The target was a DUF4142 domain-containing protein from Sphingomonas, possibly a single domain of it. Its site was a mostly helical surface that mixed hydrophobic and polar side chains.

Target sequence: MERMHALGAALAMVSASAGATLPTPPQAAATTQANAYIFHAGAGDVFEITSSMILLQKSQNPAVRSYATMLIDHHTQTTNLTLATAKSAGVMPPPPELSPQQKAQIGQLHAAPPAGIDRLYLAQQVPSHQQALAINGGYAQSGDVPALRQTAGSAVPIVTSHLQQAQQLLGTVR

Starting minibinder, 68 residues: MSALESYLYYLSRLYKGNKEVSDLHKFFAENVDEFTYDDLEEIERAHEKNGLPFAVIRQVIEILFELM

The predicted pose of the binder on its target:
Amino acid sequence: MERMHALGAALAMVSASAGATLPTPPQAAATTQANAYIFHAGAGDVFEITSSMILLQKSQNPAVRSYATMLIDHHTQTTNLTLATAKSAGVMPPPPELSPQQKAQIGQLHAAPPAGIDRLYLAQQVPSHQQALAINGGYAQSGDVPALRQTAGSAVPIVTSHLQQAQQLLGTVR
Amino acid sequence: MSALESYLYYLSRLYKGNKEVSDLHKFFAENVDEFTYDDLEEIERAHEKNGLPFAVIRQVIEILFELM
Repeated sequence: MERMHALGAALAMVSASAGATLPTPPQAAATTQANAYIFHAGAGDVFEITSSMILLQKSQNPAVRSYATMLIDHHTQTTNLTLATAKSAGVMPPPPELSPQQKAQIGQLHAAPPAGIDRLYLAQQVPSHQQALAINGGYAQSGDVPALRQTAGSAVPIVTSHLQQAQQLLGTVR
Repeated sequence: MSALESYLYYLSRLYKGNKEVSDLHKFFAENVDEFTYDDLEEIERAHEKNGLPFAVIRQVIEILFELM
């Protein structure tokens, strides 16, 4: 028996409970409602960390590998801060889930040969970080939980830097 | 030292504040081919024992392992 699938089954039991309740929080609510913010910002972090780990399995470009390592470190830190802040505020949504689009993008990276992986990865990182910026910036201004507004605000300069670096690197790779 | 033993060592240092969670992610990603499914069970059990926040990290690990 595969423990990862058994743990996924435990998460599926939680998801089954969520299936008896409301579906995935609407993305439009991510800038105002704490549950939606945590879910969608978290899904972005899962996507960006996962895609960066796949990049490290395939890329031989030191600059892109360094960027991927940075994303893993920074998004892990921001996720841990967000979850700790949510717990202190009494907000504990279910674990985030990748959207169908994010799953498809991960599949593309997984299937892609090492040739061209840097361009594919960076082309995915740009819109992903644009979305993260909109969510974090929006929640920082309009979110319904003050402590989480502060957390979202602290992520904005980090995400801005990641976006800028992805755009610069994309202009250098084939 | 096996990949599992190294991971569990990093995890024990993380609990004491000597390592960051990202060190675990990087080590796993760079060595994913060296883990077995039984190793992932041990990793999960070790995280549960230490009470570390792991929901996002768990999901990332599950996705990567299922892709293999």

Every structure and binding effect described here was computed rather than measured. Each design was made from the parent sequence, meaning the best one so far, and its substitutions were carried forward only if it ranked higher.

The first design changed the binder's H to F at position 25 and Y to E at position 37. Predicted affinity fell. H25 in helix 2 had rested on target I72 and T76, while Y37 in helix 3 had hydrogen-bonded to the backbone of target M4 and H5. The variant could not be placed reliably, so losing the tyrosine's contacts was only one possible cause.

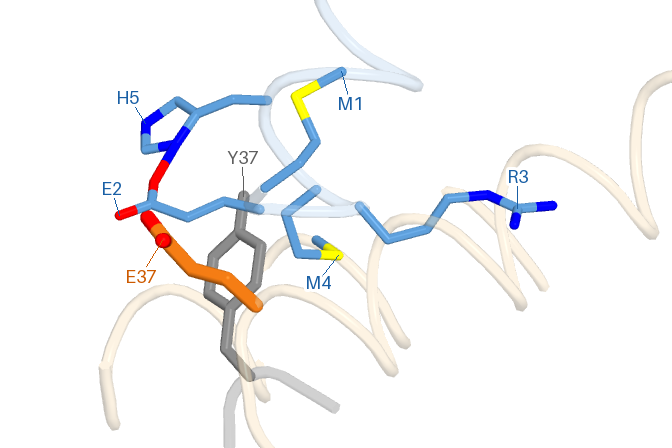
Y to E at position 37 beside target R3, M4 and H5, with the old side chain gray, the new one orange and target residues blue. In every panel, a dashed line is a polar contact in that particular model; some don't hold up in repeat predictions, and the text doesn't count them.

With E to Q at position 44 and V to F at position 60, the design ranked lower. E44 in helix 3 had made no lasting contact, but V60 in helix 4 had sat among target V46, I49, T50 and M53. No dependable pose emerged, perhaps because a phenyl ring was too large for that patch.

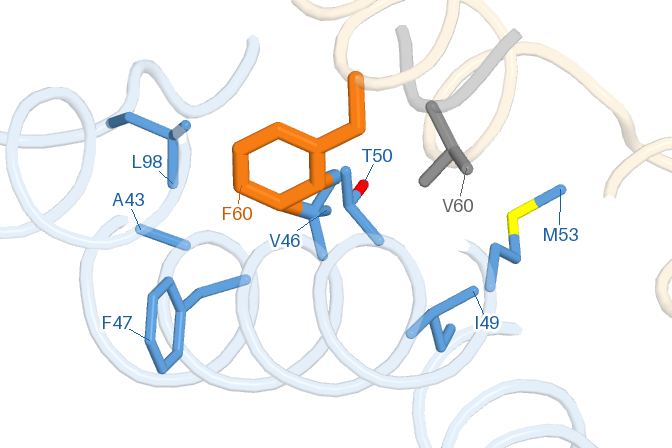
V to F at position 60 among target V46, I49, T50 and M53.

Pairing F to Y at position 28 with L to E at position 40 came out behind in the prediction. F28 in helix 2 had grazed target M53, and L40 in helix 3 had leaned on target M4. Added polarity may have suited these methionines poorly, although the new contacts were uncertain.

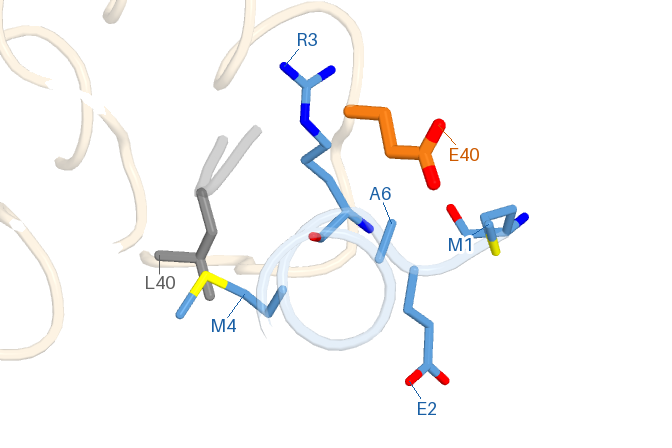
L to E at position 40, overlaid on the parent's pose near target M4.

The next design combined V to F at position 21 with V to L at position 60, and the modelled interface deteriorated. V21 in helix 2 had no regular target partner, and the variant's placement was unclear. A larger residue at position 60 again may have crowded target V46 and I49, though that substitution was not tested alone.

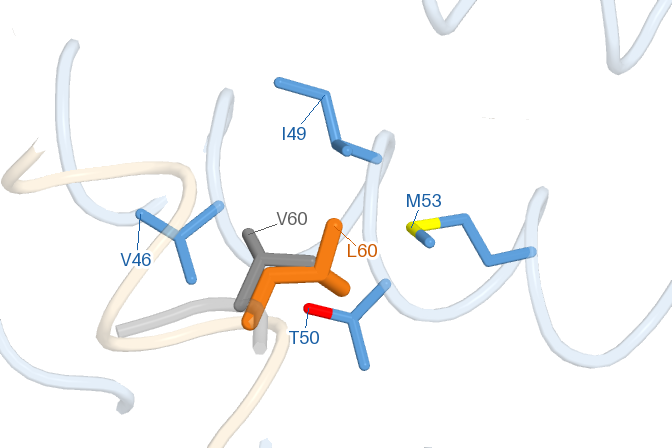
V to L at position 60 beside target V46, I49, T50 and M53.

Changing H to M at position 25 and E to V at position 62 was predicted to destabilize the complex. H25 had met target I72 and T76, and E62 in helix 4 had met target M4. Both replacements were more hydrophobic, but without a trustworthy pose the contacts offered no explanation.

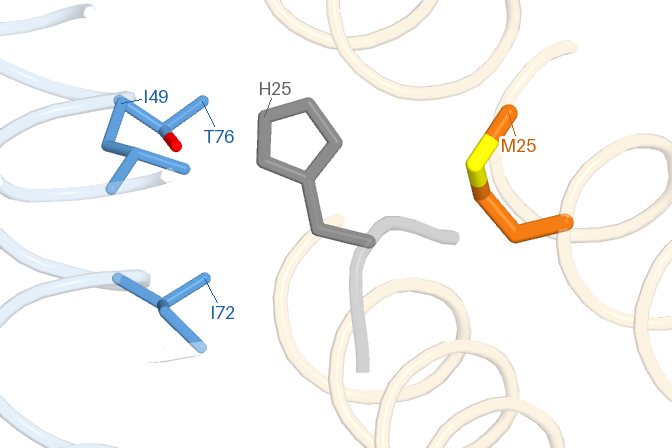
H to M at position 25, overlaid on the parent's pose near target I72 and T76.

With I to L at position 43 and E to Q at position 44, predicted affinity rose sharply. Neither helix 3 position held a steady target contact before or after. The binder shifted, bringing its A29 against target L56, its V56 against target T76 and its L67 against target I106, while its I63 left target T50. The effect was presumably indirect, perhaps through packing between the binder's helices. Both substitutions entered the parent sequence.

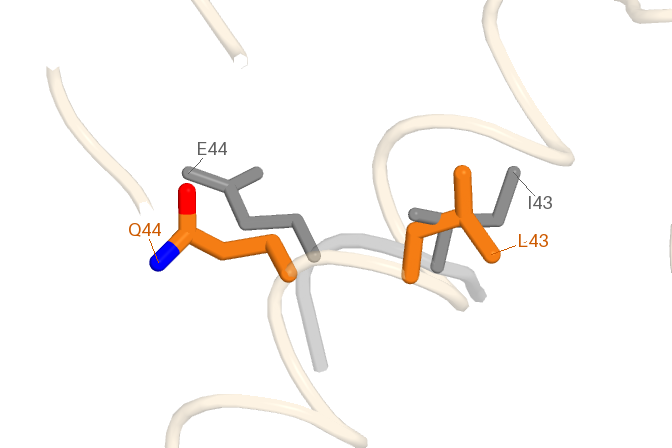
I to L at position 43 and E to Q at position 44, with the old binder overlaid on the new pose.

A design with F to K at position 28 and A to V at position 46 came out far ahead in the prediction. K28 gave up the light touch of F28 on target M53, and binder position 46, in helix 3, remained without a steady contact. The pose moved again: binder M1 and A3 reached target Q57, and binder Y7 met target I49. Binder H25 left target I72, binder A29 left target M53, and binder K26 drew away from the like charge of target R65. Engaging helix 1 and easing repulsion may both have helped. This became the parent sequence.

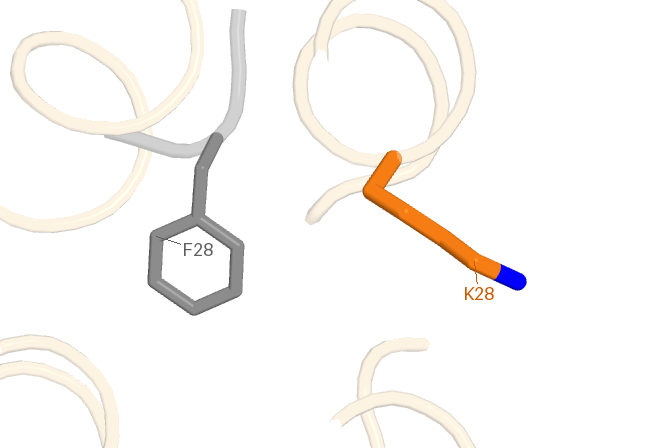
F to K at position 28, with the old binder overlaid on the new pose.

Next came L to F at position 14 with E to D at position 30, which ranked far lower. L14 in helix 1 had only brushed target T76, and E30 in helix 2 had no stable partner on the target. These sparse contacts did not explain why the variant lacked a reliable pose.

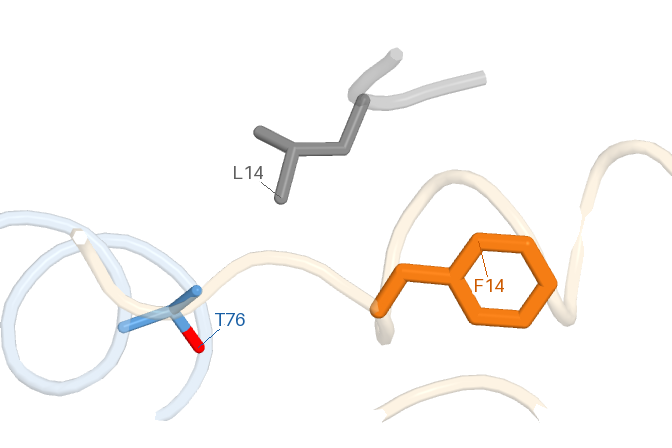
L to F at position 14, overlaid on the parent's pose near target T76.

After P to I at position 53 and L to S at position 67, predicted affinity fell steeply. The loop residue P53 had lain against target N80 and L83, and L67 in helix 4 against target I54 and H110. The new arrangement was unresolved, but losing either loop rigidity or hydrophobic cover could have been costly.

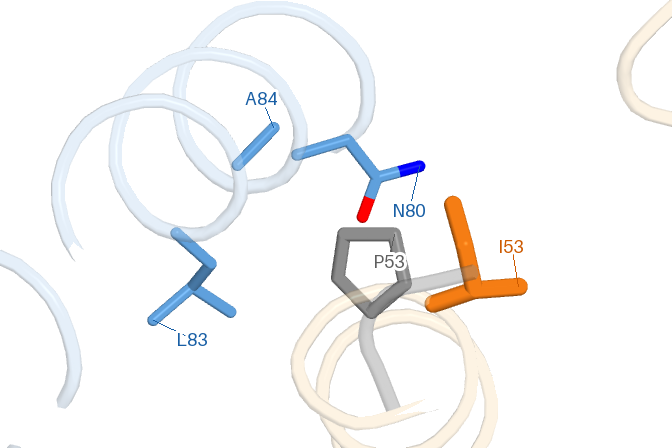
P to I at position 53, overlaid on the parent's pose near target N80 and L83.

Y to M at position 10 with L to Q at position 67 was predicted to destabilize the complex greatly. Y10 in helix 1 had contacted target I72 and hydrogen-bonded to target D73. No convincing pose was found. Methionine lacks the tyrosine hydroxyl, and glutamine was probably a poorer partner than leucine for target I54.

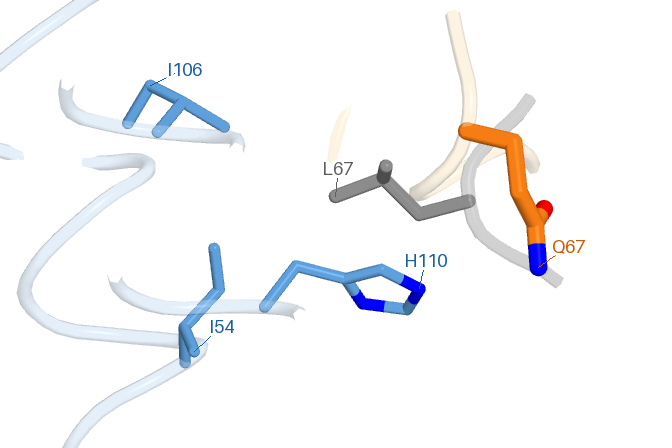
L to Q at position 67, overlaid on the parent's pose near target I54, I106 and H110.

The design carrying Y to R at position 10 and P to S at position 53 came out far behind in the prediction. Arginine could in principle have paired with target D73, but no credible pose supported this. Losing the ring against target I72, or the proline against target L83, may have mattered more.

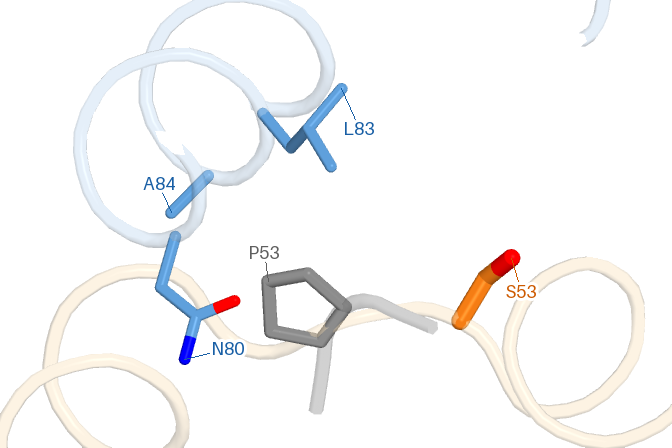
P to S at position 53, overlaid on the parent's pose near target N80 and L83.

Changing A to I at position 55 and L to F at position 64 left predicted affinity about the same. In helix 4, I55 settled against target L83, P93 and P96, where alanine had hardly reached. F64 kept the leucine's contact with target M53 and added target T50 and I54, but binder L67 lost target I54, possibly offsetting the gains. The parent sequence stayed.

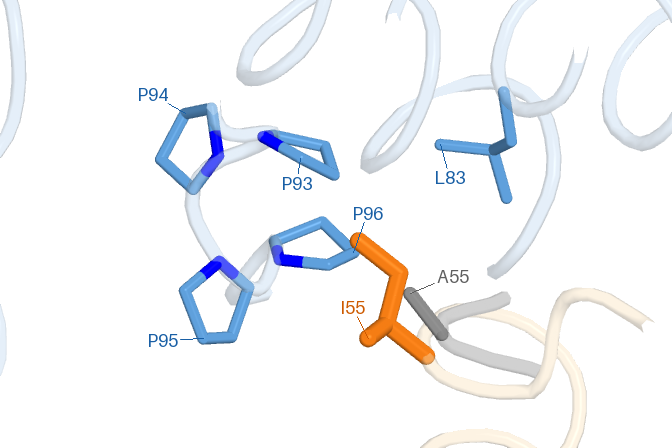
A to I at position 55 beside target L83, P93 and P96.

With Y to R at position 7 and Y to E at position 15, the modelled interface deteriorated severely. In helix 1, Y7 had covered target I49 and M53, and Y15 had hydrogen-bonded to target N80. The variant had no settled placement, and a charge facing those hydrophobic side chains was one plausible reason.

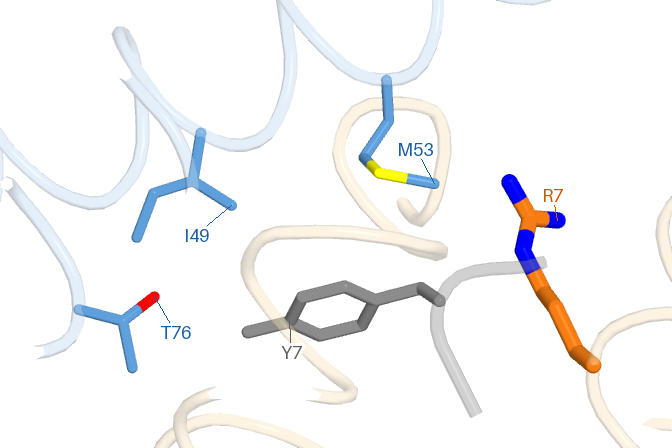
Y to R at position 7, overlaid on the parent's pose near target I49 and M53.

Combining Y to F at position 15 with L to G at position 67 ranked much lower. The pose shifted, F15 lacked the hydrogen bond to target N80, and G67 only skimmed target H110, leaving target I54 behind. Either loss could have contributed, as could glycine's tendency to loosen a helix.

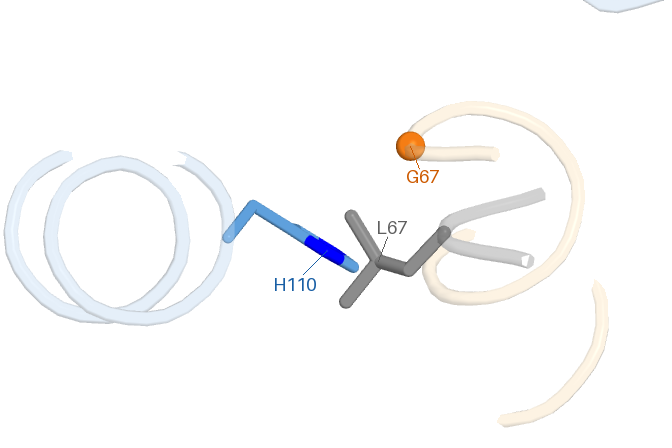
L to G at position 67 near target H110, with the old binder overlaid on the new pose.

For R to K at position 13 with R to Y at position 58, predicted affinity fell a long way. Neither arginine, in helices 1 and 4 respectively, had touched the target consistently. The variant's pose was uncertain, and the contacts left the result unexplained.

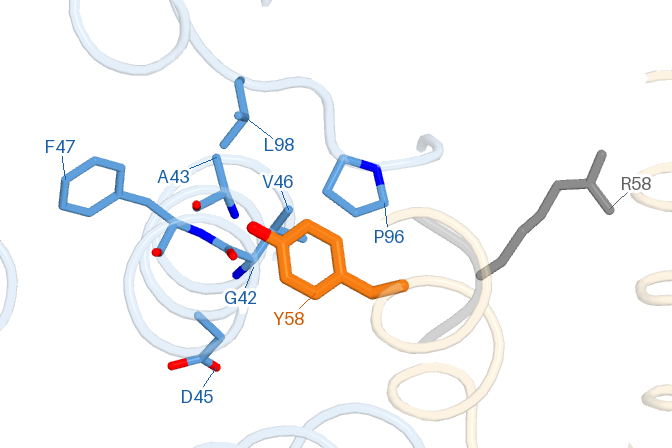
R to Y at position 58, overlaid on the parent's pose near target D45, V46 and P96.

A design with A to E at position 55 and L to A at position 64 came out far behind in the prediction. A55 had lain just within reach of target L83 and P96, and L64 had rested on target M53. No firm pose resulted, perhaps because glutamate faced nonpolar neighbours or because alanine left the methionine uncovered.

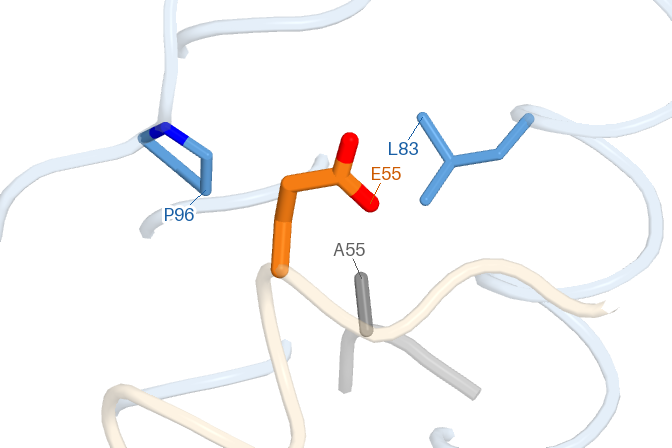
A to E at position 55 beside target L83 and P96.

L to S at position 14 with L to F at position 64 ranked about level with the parent sequence, which was retained. S14 dropped the faint contact with target T76, and F64 again spread over target T50, M53 and I54. Binder L67 lost target I54, and binder M1 lost its backbone hydrogen bond to target Q57. The design seemed to trade one set of contacts for another.

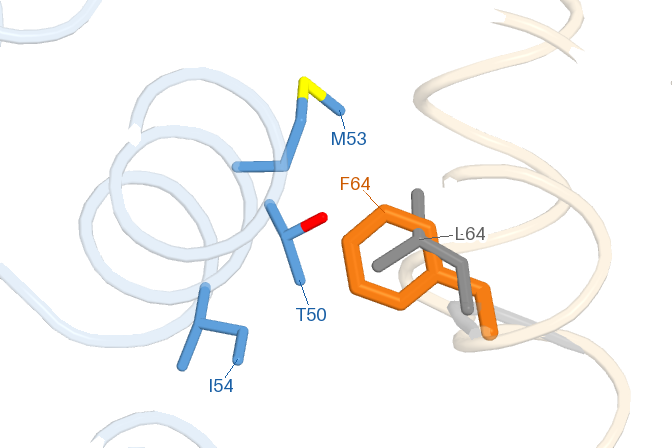
L to F at position 64 beside target T50, M53 and I54.

With I to N at position 63 and L to Q at position 64, the modelled interface deteriorated. I63 in helix 4 had pressed on target T50 and L98, which N63 only grazed, while Q64 still reached target M53. Binder Y7 and Y10 gained hydrogen bonds, but binder Q59 and L67 lost target P96 and I54 respectively. The polar gains apparently did not repay the lost packing.

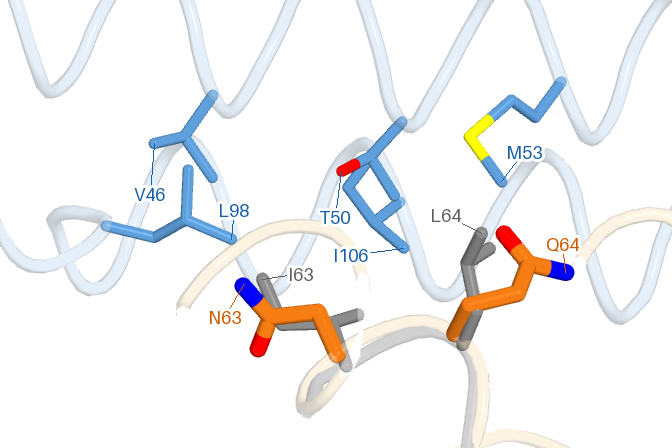
I to N at position 63 and L to Q at position 64 beside target T50, M53 and L98.

The best design overall ranked far higher than the start and had a confidently predicted interface. It carried F to K at position 28, I to L at position 43, E to Q at position 44 and A to V at position 46.

Final sequence: MSALESYLYYLSRLYKGNKEVSDLHKFKAENVDEFTYDDLEELQRVHEKNGLPFAVIRQVIEILFELM

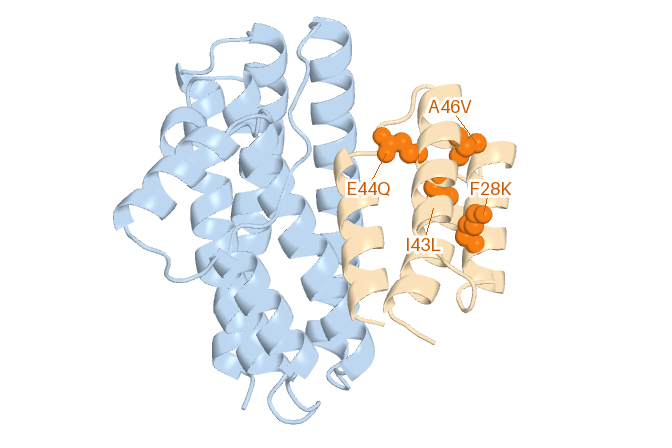
The final complex, with the target pale blue, the binder pale orange and side chains that differ from the start as orange spheres.

Against this target, the predictions favored a hydrophobic face on binder helix 4: V56 and V60 around target V46, I63 on target T50 and L98, L64 on target M53, and L67 on target I54 and H110. Binder Q59 and P53 extended the interface to target P96 and L83 respectively. On helix 1 they favored tyrosines, with Y7 covering target I49 and M53, and Y10 and Y15 hydrogen-bonding to target D73 and N80. They also favored the retained substitutions, which made no steady target contact but accompanied shifts in pose.

Because substitutions came in pairs, preferences at single positions remained inferences. Larger hydrophobic residues at binder positions 55 and 64 were tolerated without clear gain. The predictions disfavored designs that enlarged V60, replaced P53 or the contacting helix 1 tyrosines, or put polar or very small side chains in place of the hydrophobic ones along helix 4.